The target is a bacterial DUF2071 domain-containing protein.

Target sequence: MQVAYFNGYARWTYLTTPFFMAMPGFHVTEIEPWKEGSEIWRGLRVRFPPSIASHSAEQEFYFGPDHLLRRHDYRLEIGGGTPIAQYVHDIVEADGFRFPSKRRAFPRGPGSKAIRDLLLISIDLSDFHVEKFAG

Starting binder: MTKREAARRLVRSRDPEERRRLREFLIAHAIDDDPVARRALARAAVGGDPDALAVYMEQHPYSYPIPQDLVEALLSR

Predicted starting complex, target first:
Amino acid sequence: MQVAYFNGYARWTYLTTPFFMAMPGFHVTEIEPWKEGSEIWRGLRVRFPPSIASHSAEQEFYFGPDHLLRRHDYRLEIGGGTPIAQYVHDIVEADGFRFPSKRRAFPRGPGSKAIRDLLLISIDLSDFHVEKFAG
Amino acid sequence: MTKREAARRLVRSRDPEERRRLREFLIAHAIDDDPVARRALARAAVGGDPDALAVYMEQHPYSYPIPQDLVEALLSR
Repeated sequence: MQVAYFNGYARWTYLTTPFFMAMPGFHVTEIEPWKEGSEIWRGLRVRFPPSIASHSAEQEFYFGPDHLLRRHDYRLEIGGGTPIAQYVHDIVEADGFRFPSKRRAFPRGPGSKAIRDLLLISIDLSDFHVEKFAG
Repeated sequence: MTKREAARRLVRSRDPEERRRLREFLIAHAIDDDPVARRALARAAVGGDPDALAVYMEQHPYSYPIPQDLVEALLSR
């Protein structure tokens, strides 16, 4: 199992979604929606300008019926271009702000389906925040 | 002044002091309940207006429902 790590450009993307898409040099198109279980997720394809460090030049973002981010697709360019499906869930609310507490990334197989038994990235912001909030 | 008027004036103003004042007013008064103001600011933001983008980011800096007027503006650019 390959362990990927969270780095500065990934954190920037995660914290600025969706507003970075309005910055100069970004190009956004709508793509076919993604059906996940009983939900249909609206998909946006985003091309990043070369001046912005990111996982890959083209990435896809999928939003649920509530317009919350559900899935973020990209390629790990520094990891040989592995196609990734990153699921985003467990939105938590603190002090009037909402933010995702969990991200889980898997390689993509045929049909862009996540290979769920091959977890590559696991991010739990709540584990760090729970210790501080409990204090 | 209404949020609609403030948004209209902000996107048209070339006076830095007026722009600062209008930006601060719009941040302070949240734009969620005025779709006309939201659409005007979204179009300006995707057109490169940094003050319009700042209004969105200062009010909603983290994950929350993606504003649909922002999506419409992005897809129309």

All structures and binding effects described here are computed predictions, not measurements.

## P67K

Is P67K worth synthesizing for tighter binding? Likely yes: it is predicted to beat the starting binder. In binder helix 5, P67 only grazes target P18 and F19, whereas K67 packs against both, plausibly through the hydrocarbon part of its side chain. The pose also shifts, with binder H60 moving from target F19 to F97, so the gain may not be purely local. This variant becomes the template, the design on which further edits are made.

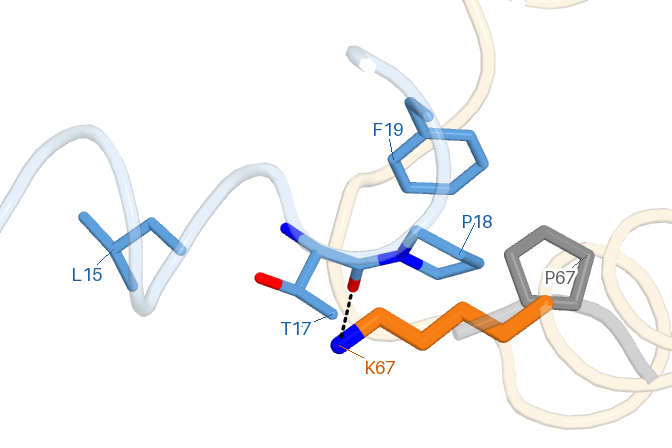
P67K near target P18 and F19, with the old binder laid onto the new pose, the old side chain gray, the new one orange and target residues blue. Each close-up shows one of several predicted models, with close polar atoms joined by dashes; the text counts only contacts that most of the models share.

## E72N

Does E72N lose affinity? No, predicted affinity is preserved. Glutamate and asparagine at this helix 5 position both rest against target H67, suggesting that the contact needs no negative charge. The template keeps E72.

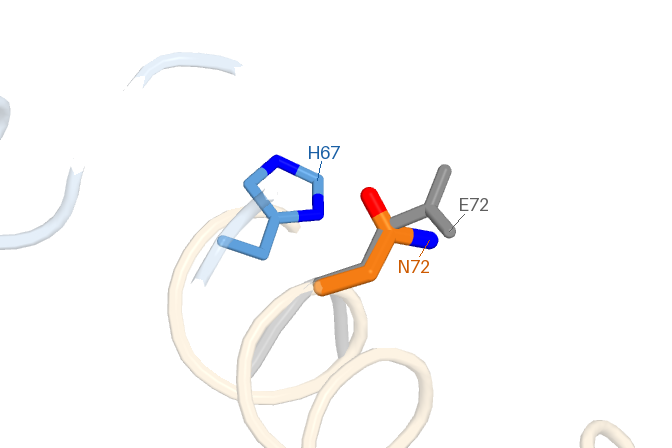
E72N beside target H67.

## Y56L

Does Y56L bind more tightly or more loosely than the template? Far more tightly, by prediction. In helix 4, Y56 packs against target F19, while the smaller L56 hardly reaches it. A reduced contact does not explain the gain, though removing a bulky ring might let neighboring residues settle better. Y56L joins the template.

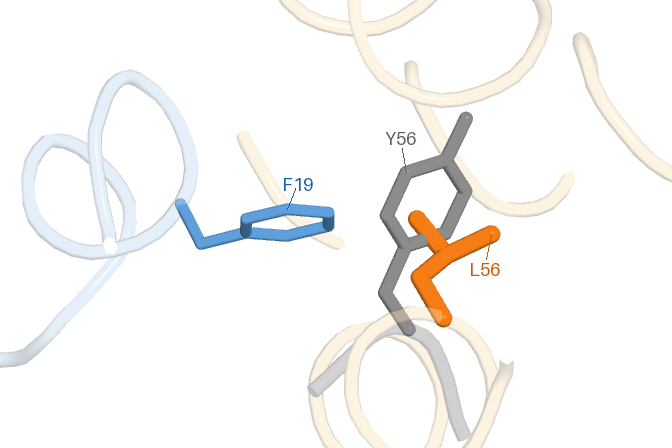
Y56L beside target F19.

## E58D and Y64V

Is the E58D and Y64V variant worth making? Probably not; predicted binding looks unchanged. Position 58, in helix 4, has no lasting target contact with either acid. In helix 5, Y64 lies against target L68, I91, R98 and F99, and the shorter valine retains only L68 and R98. Binder L75 meanwhile picks up target E30. The aromatic ring seems dispensable, at least in this pairing, but neither edit is kept.

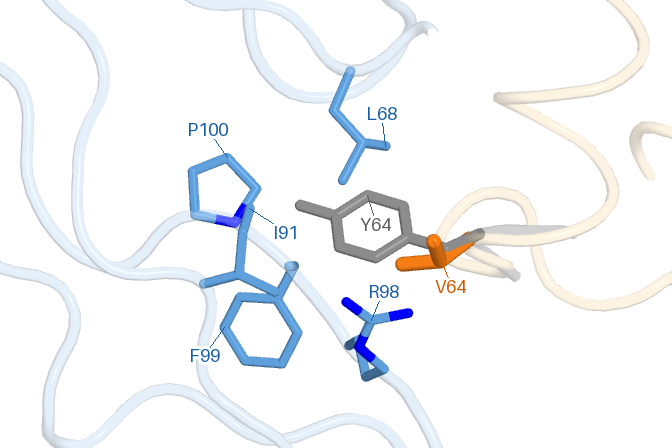
Y64V among target L68, I91, R98, F99 and P100.

## P50Q and Y64M

Does combining P50Q and Y64M cost affinity? No, the variant is predicted to gain it. P50, in helix 4, has no stable contact, whereas Q50 hydrogen-bonds to the backbone of target A22 and packs against P24. M64 keeps tyrosine's contacts with target L68, R98 and F99 and trades I91 for P100.

An amide suits an accessible backbone, and flexible methionine can follow an uneven, largely nonpolar surface. Either edit or both could be responsible, and both enter the template.

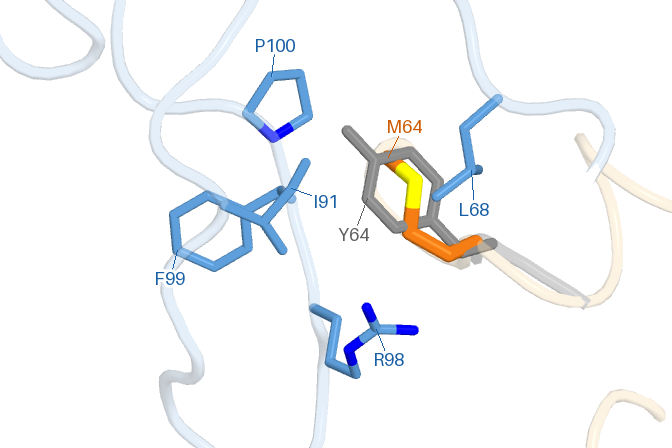
Y64M among target L68, I91, R98, F99 and P100.

## Y62G

Does Y62G tighten or loosen binding? Neither; the modelled variant binds about as well. Y62, in the loop before helix 5, packs against target F99 and L125. Glycine gives that up but forms a backbone-to-backbone hydrogen bond with target R98, which may compensate. Y62 stays.

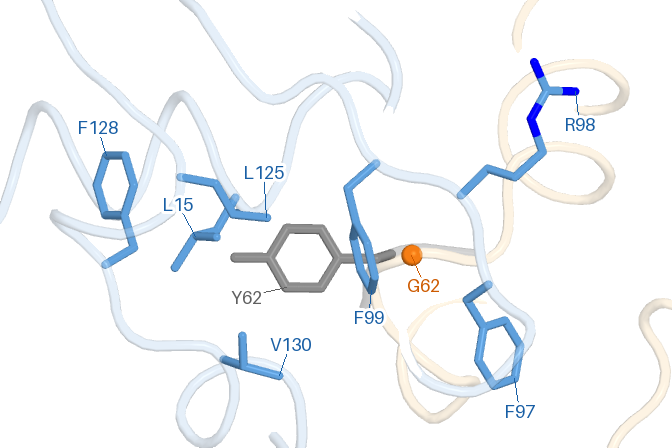
Y62G near target R98, F99 and L125.

## L74D

Would L74D be worth synthesizing? No, it is predicted to bind far worse. L74, in helix 5, sits against target M21 and L44. The aspartate variant cannot be placed on the target with confidence, so its contacts are unknown. A likely cause is the cost of stripping water from a charged group on a greasy surface. The template keeps L74.

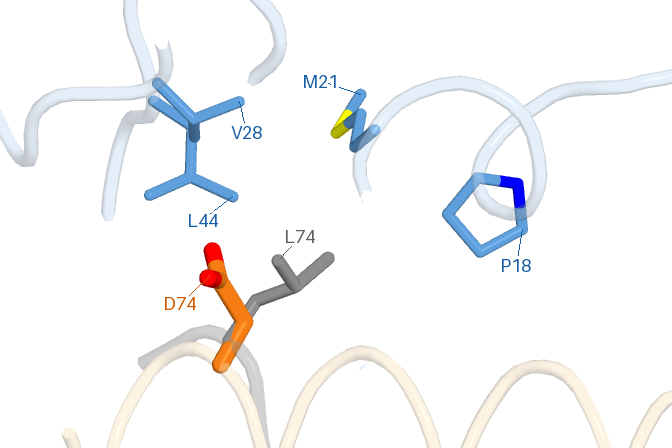
L74D near target M21 and L44, with the variant laid onto the template's pose.

## A45Q and L74F

Does the A45Q and L74F variant lose affinity? Yes, the predicted loss is large. In helix 3, Q45 packs against target A22, which alanine only brushes. F74 keeps target M21 and L44 and adds A22 and V28. However, binder Q50 loses its hydrogen bond to target A22, and binder M57 leaves target M23.

Added bulk around target A22 may displace helix 4, so new contacts need not mean a better fit. Neither edit can be blamed alone, and both are dropped.

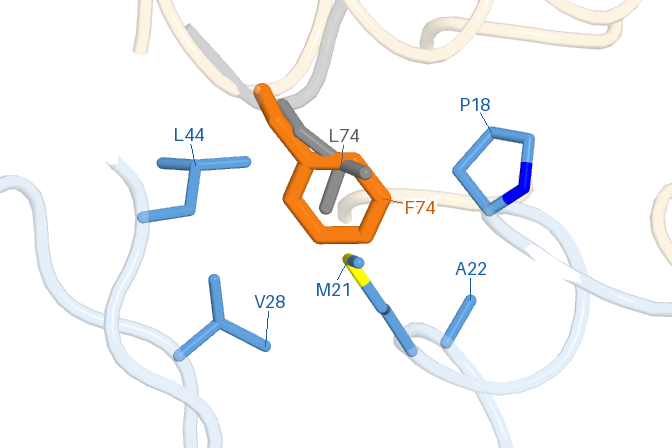
L74F among target M21, A22, V28 and L44.

## I66K

Is I66K a tighter or a looser binder? Neither, according to the prediction. Lysine's long stem packs against target F19 as isoleucine does at this helix 5 position. Elsewhere, binder L56 and H60 gain contact with target F19, while binder H60, Y62 and M64 lose target F97, F99 and P100, respectively. These shifts may cancel out. I66 stays.

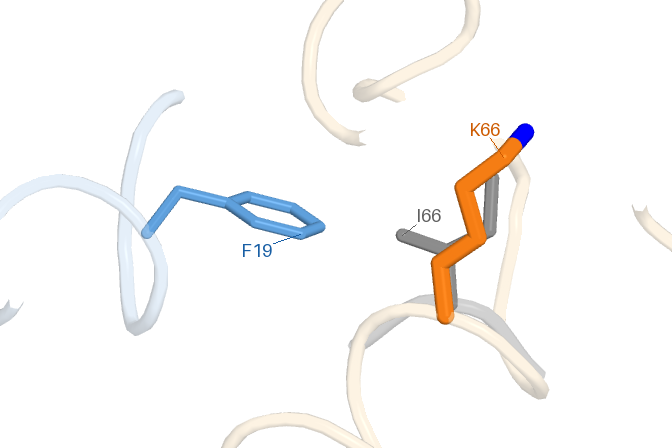
I66K beside target F19.

## K67L

Is K67L worth making for a tighter grip? No, it is expected to bind worse. Leucine retains target F19 but misses P18. Binder P61 also loses target F133, and binder M64 loses target F99 and P100. Since both proline and leucine fare worse than lysine, reach may matter more here than hydrophobicity. The template keeps K67.

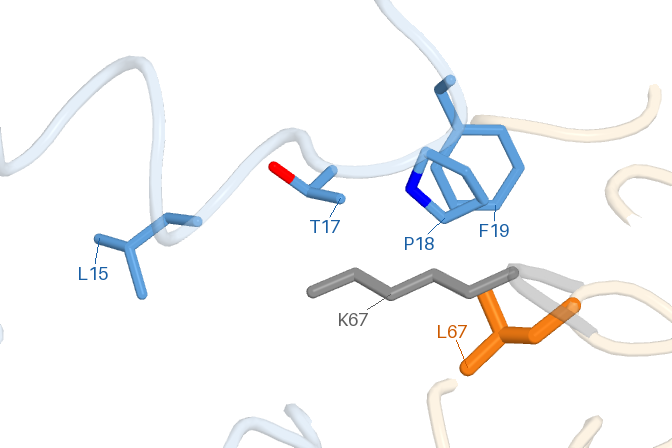
K67L near target P18 and F19.

## M57L and R77E

Do M57L and R77E together cost affinity? Yes, predicted affinity falls. In helix 4, M57 spans target F19 and M23, but the shorter, branched leucine reaches only F19. At the binder's C-terminus, R77 hydrogen-bonds to the backbone of target V28, while glutamate, lacking arginine's donor groups, finds no lasting partner. Either loss could matter, and neither edit is carried forward.

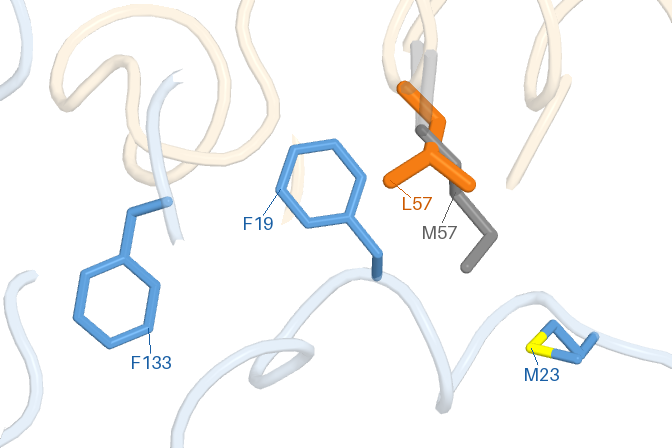
M57L near target F19 and M23.

## V46L and P61Y

Does the V46L and P61Y variant bind more tightly or more loosely? More loosely, the prediction says. In helix 3, L46 packs against target A22, which valine scarcely meets. In the loop, P61 rests on target F133, whereas Y61 lies against L15 and T16 instead. Binder L56 gains target F19, but binder H60 loses target F97 and binder R77 loses its hydrogen bond.

Proline may help hold the loop's shape, or leucine may crowd target A22; this variant cannot separate the two. The template is unchanged.

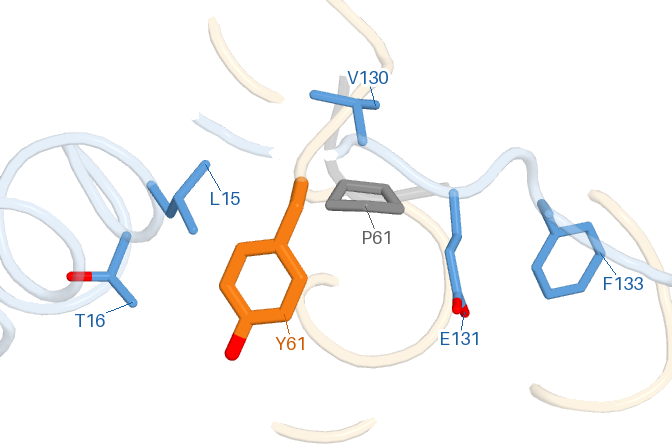
P61Y near target L15, T16 and F133.

## Y62L

Is Y62L worth synthesizing? Probably not; computed binding is about the same. Leucine keeps target F99 and exchanges L125 for V130, one nonpolar partner for another. With glycine also tolerated, this loop position appears to need no particular side chain. Y62 remains.

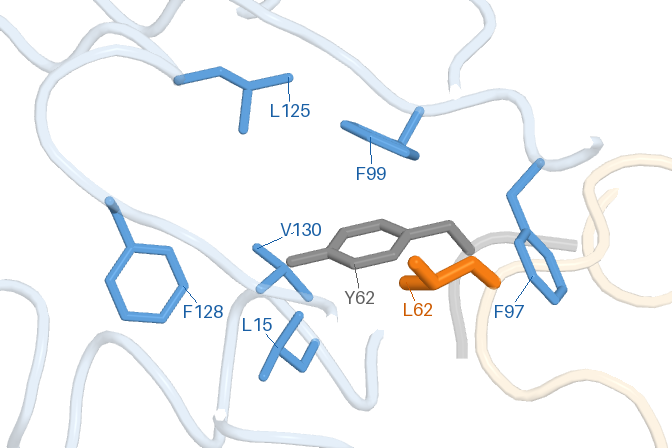
Y62L near target F99, L125 and V130.

## L75F

Does L75F give up affinity? No, it is predicted to hold about level. Near the end of helix 5, L75 packs against target E30, R42 and L44, and its backbone hydrogen-bonds to R42. Phenylalanine keeps the packing and adds target G43 and F63, but lacks the hydrogen bond. There seems to be room for a ring, with no net reward. L75 stays.

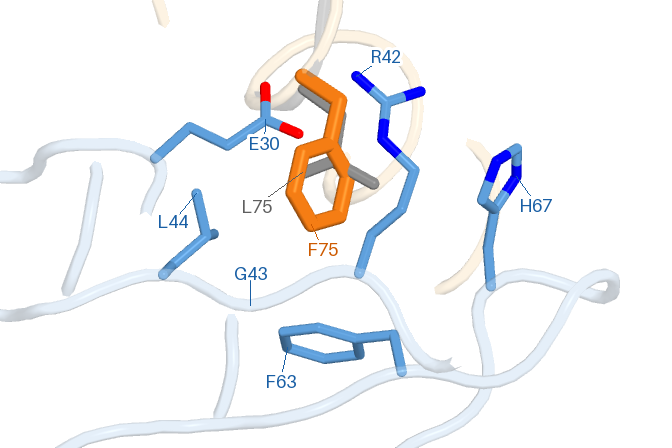
L75F among target E30, R42, G43, L44 and F63.

## L53M and L75F

Do L53M and L75F together tighten or loosen binding? They are predicted to loosen it. F75 makes the same contacts as it does alone. In helix 4, L53 packs against target F19, A22 and M23, but methionine misses M23. Binder M57 also loses target M23, and binder Q50 loses its hydrogen bond to target A22. Because L75F alone is neutral, L53M is the likelier cause. Neither edit is kept.

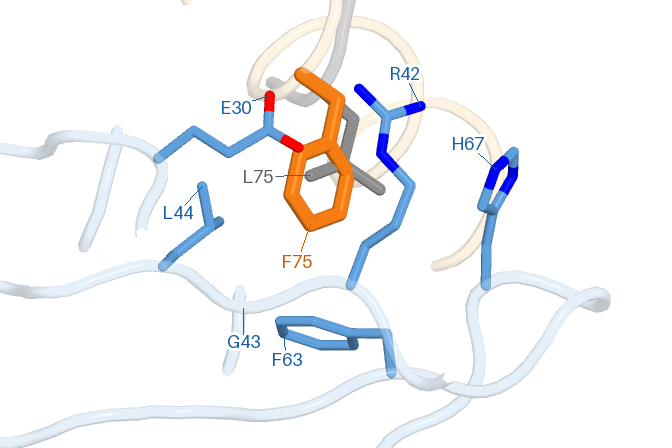
L75F, in the variant also carrying L53M, among target E30, R42, G43, L44 and F63.

## L53M and E72S

Is the L53M and E72S variant worth making? No, its predicted binding is weaker. S72 touches target H67 just as glutamate does. M53 again misses target M23, with the same losses at binder Q50 and M57, and binder P61 leaves target F133. Although E72S is untested alone, the repeated pattern suggests that leucine's branched shape helps seat helix 4. The template stands.

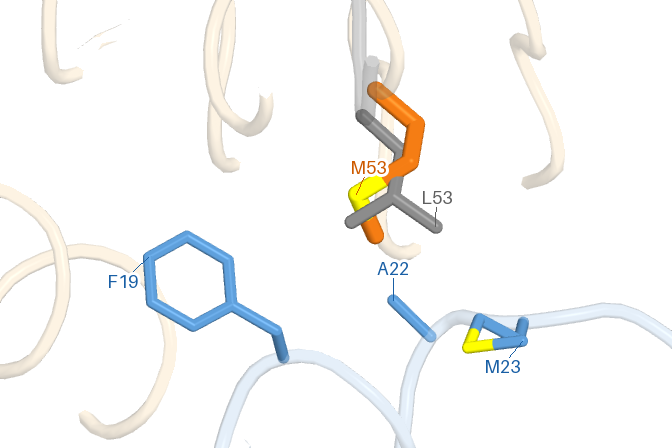
L53M near target F19, A22 and M23.

## L53E

Does L53E lose affinity? Yes, a loss is predicted. Glutamate only skims target F19, A22 and M23, all of which leucine packs against. Binder M57, P61 and M64 also lose target M23, F133 and P100, respectively. A carboxylate suits this nonpolar patch poorly, and the methionine variants suggest that shape matters too. L53 stays.

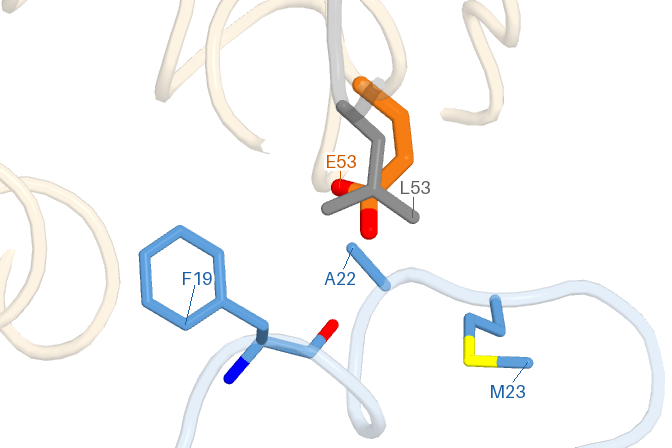
L53E near target F19, A22 and M23.

## The final design and what the target favors

The best design carries P50Q, Y56L, Y64M and P67K. It is predicted to bind far better than the starting binder, with a confidently modelled interface.

Final binder: MTKREAARRLVRSRDPEERRRLREFLIAHAIDDDPVARRALARAAVGGDQDALAVLMEQHPYSMPIKQDLVEALLSR

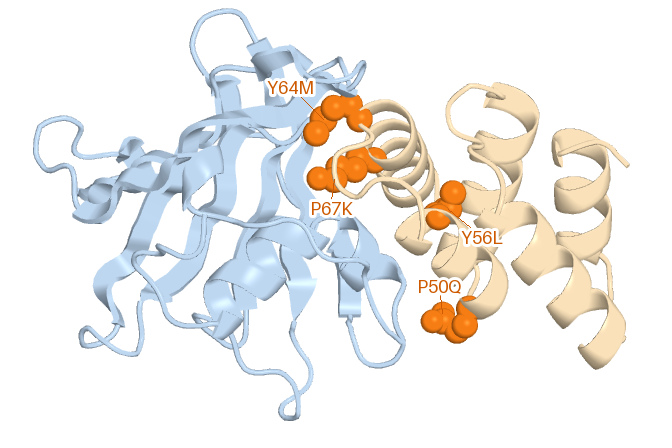
The whole final complex, with the target pale blue, the binder pale orange and side chains that differ from the start as orange spheres.

The predictions favor close, mostly nonpolar packing around target P18, F19, A22 and M23. Binder L53, M57, I66, K67, L70 and V71 cover this patch. Position 53 does best with leucine, 67 with long-reaching lysine, and 56 with leucine rather than tyrosine. Binder L74 supplies a moderately sized hydrophobic side chain for target M21 and L44.

Around this core, the predictions favor pairing Q50, which hydrogen-bonds to the target backbone, with flexible M64 against target L68 and R98 through P100. Binder M57, P61 and R77 are sensible to retain, although each is replaced only alongside another edit. Positions 62, 66, 72 and 75 tolerate the single edits tried, without predicted gain.

The predictions argue against acidic side chains at binder positions 53 and 74, methionine at 53 and leucine at 67. They also suggest caution with extra bulk around target A22, where both variants that enlarge helix 3 side chains gain local contacts yet are predicted to bind worse.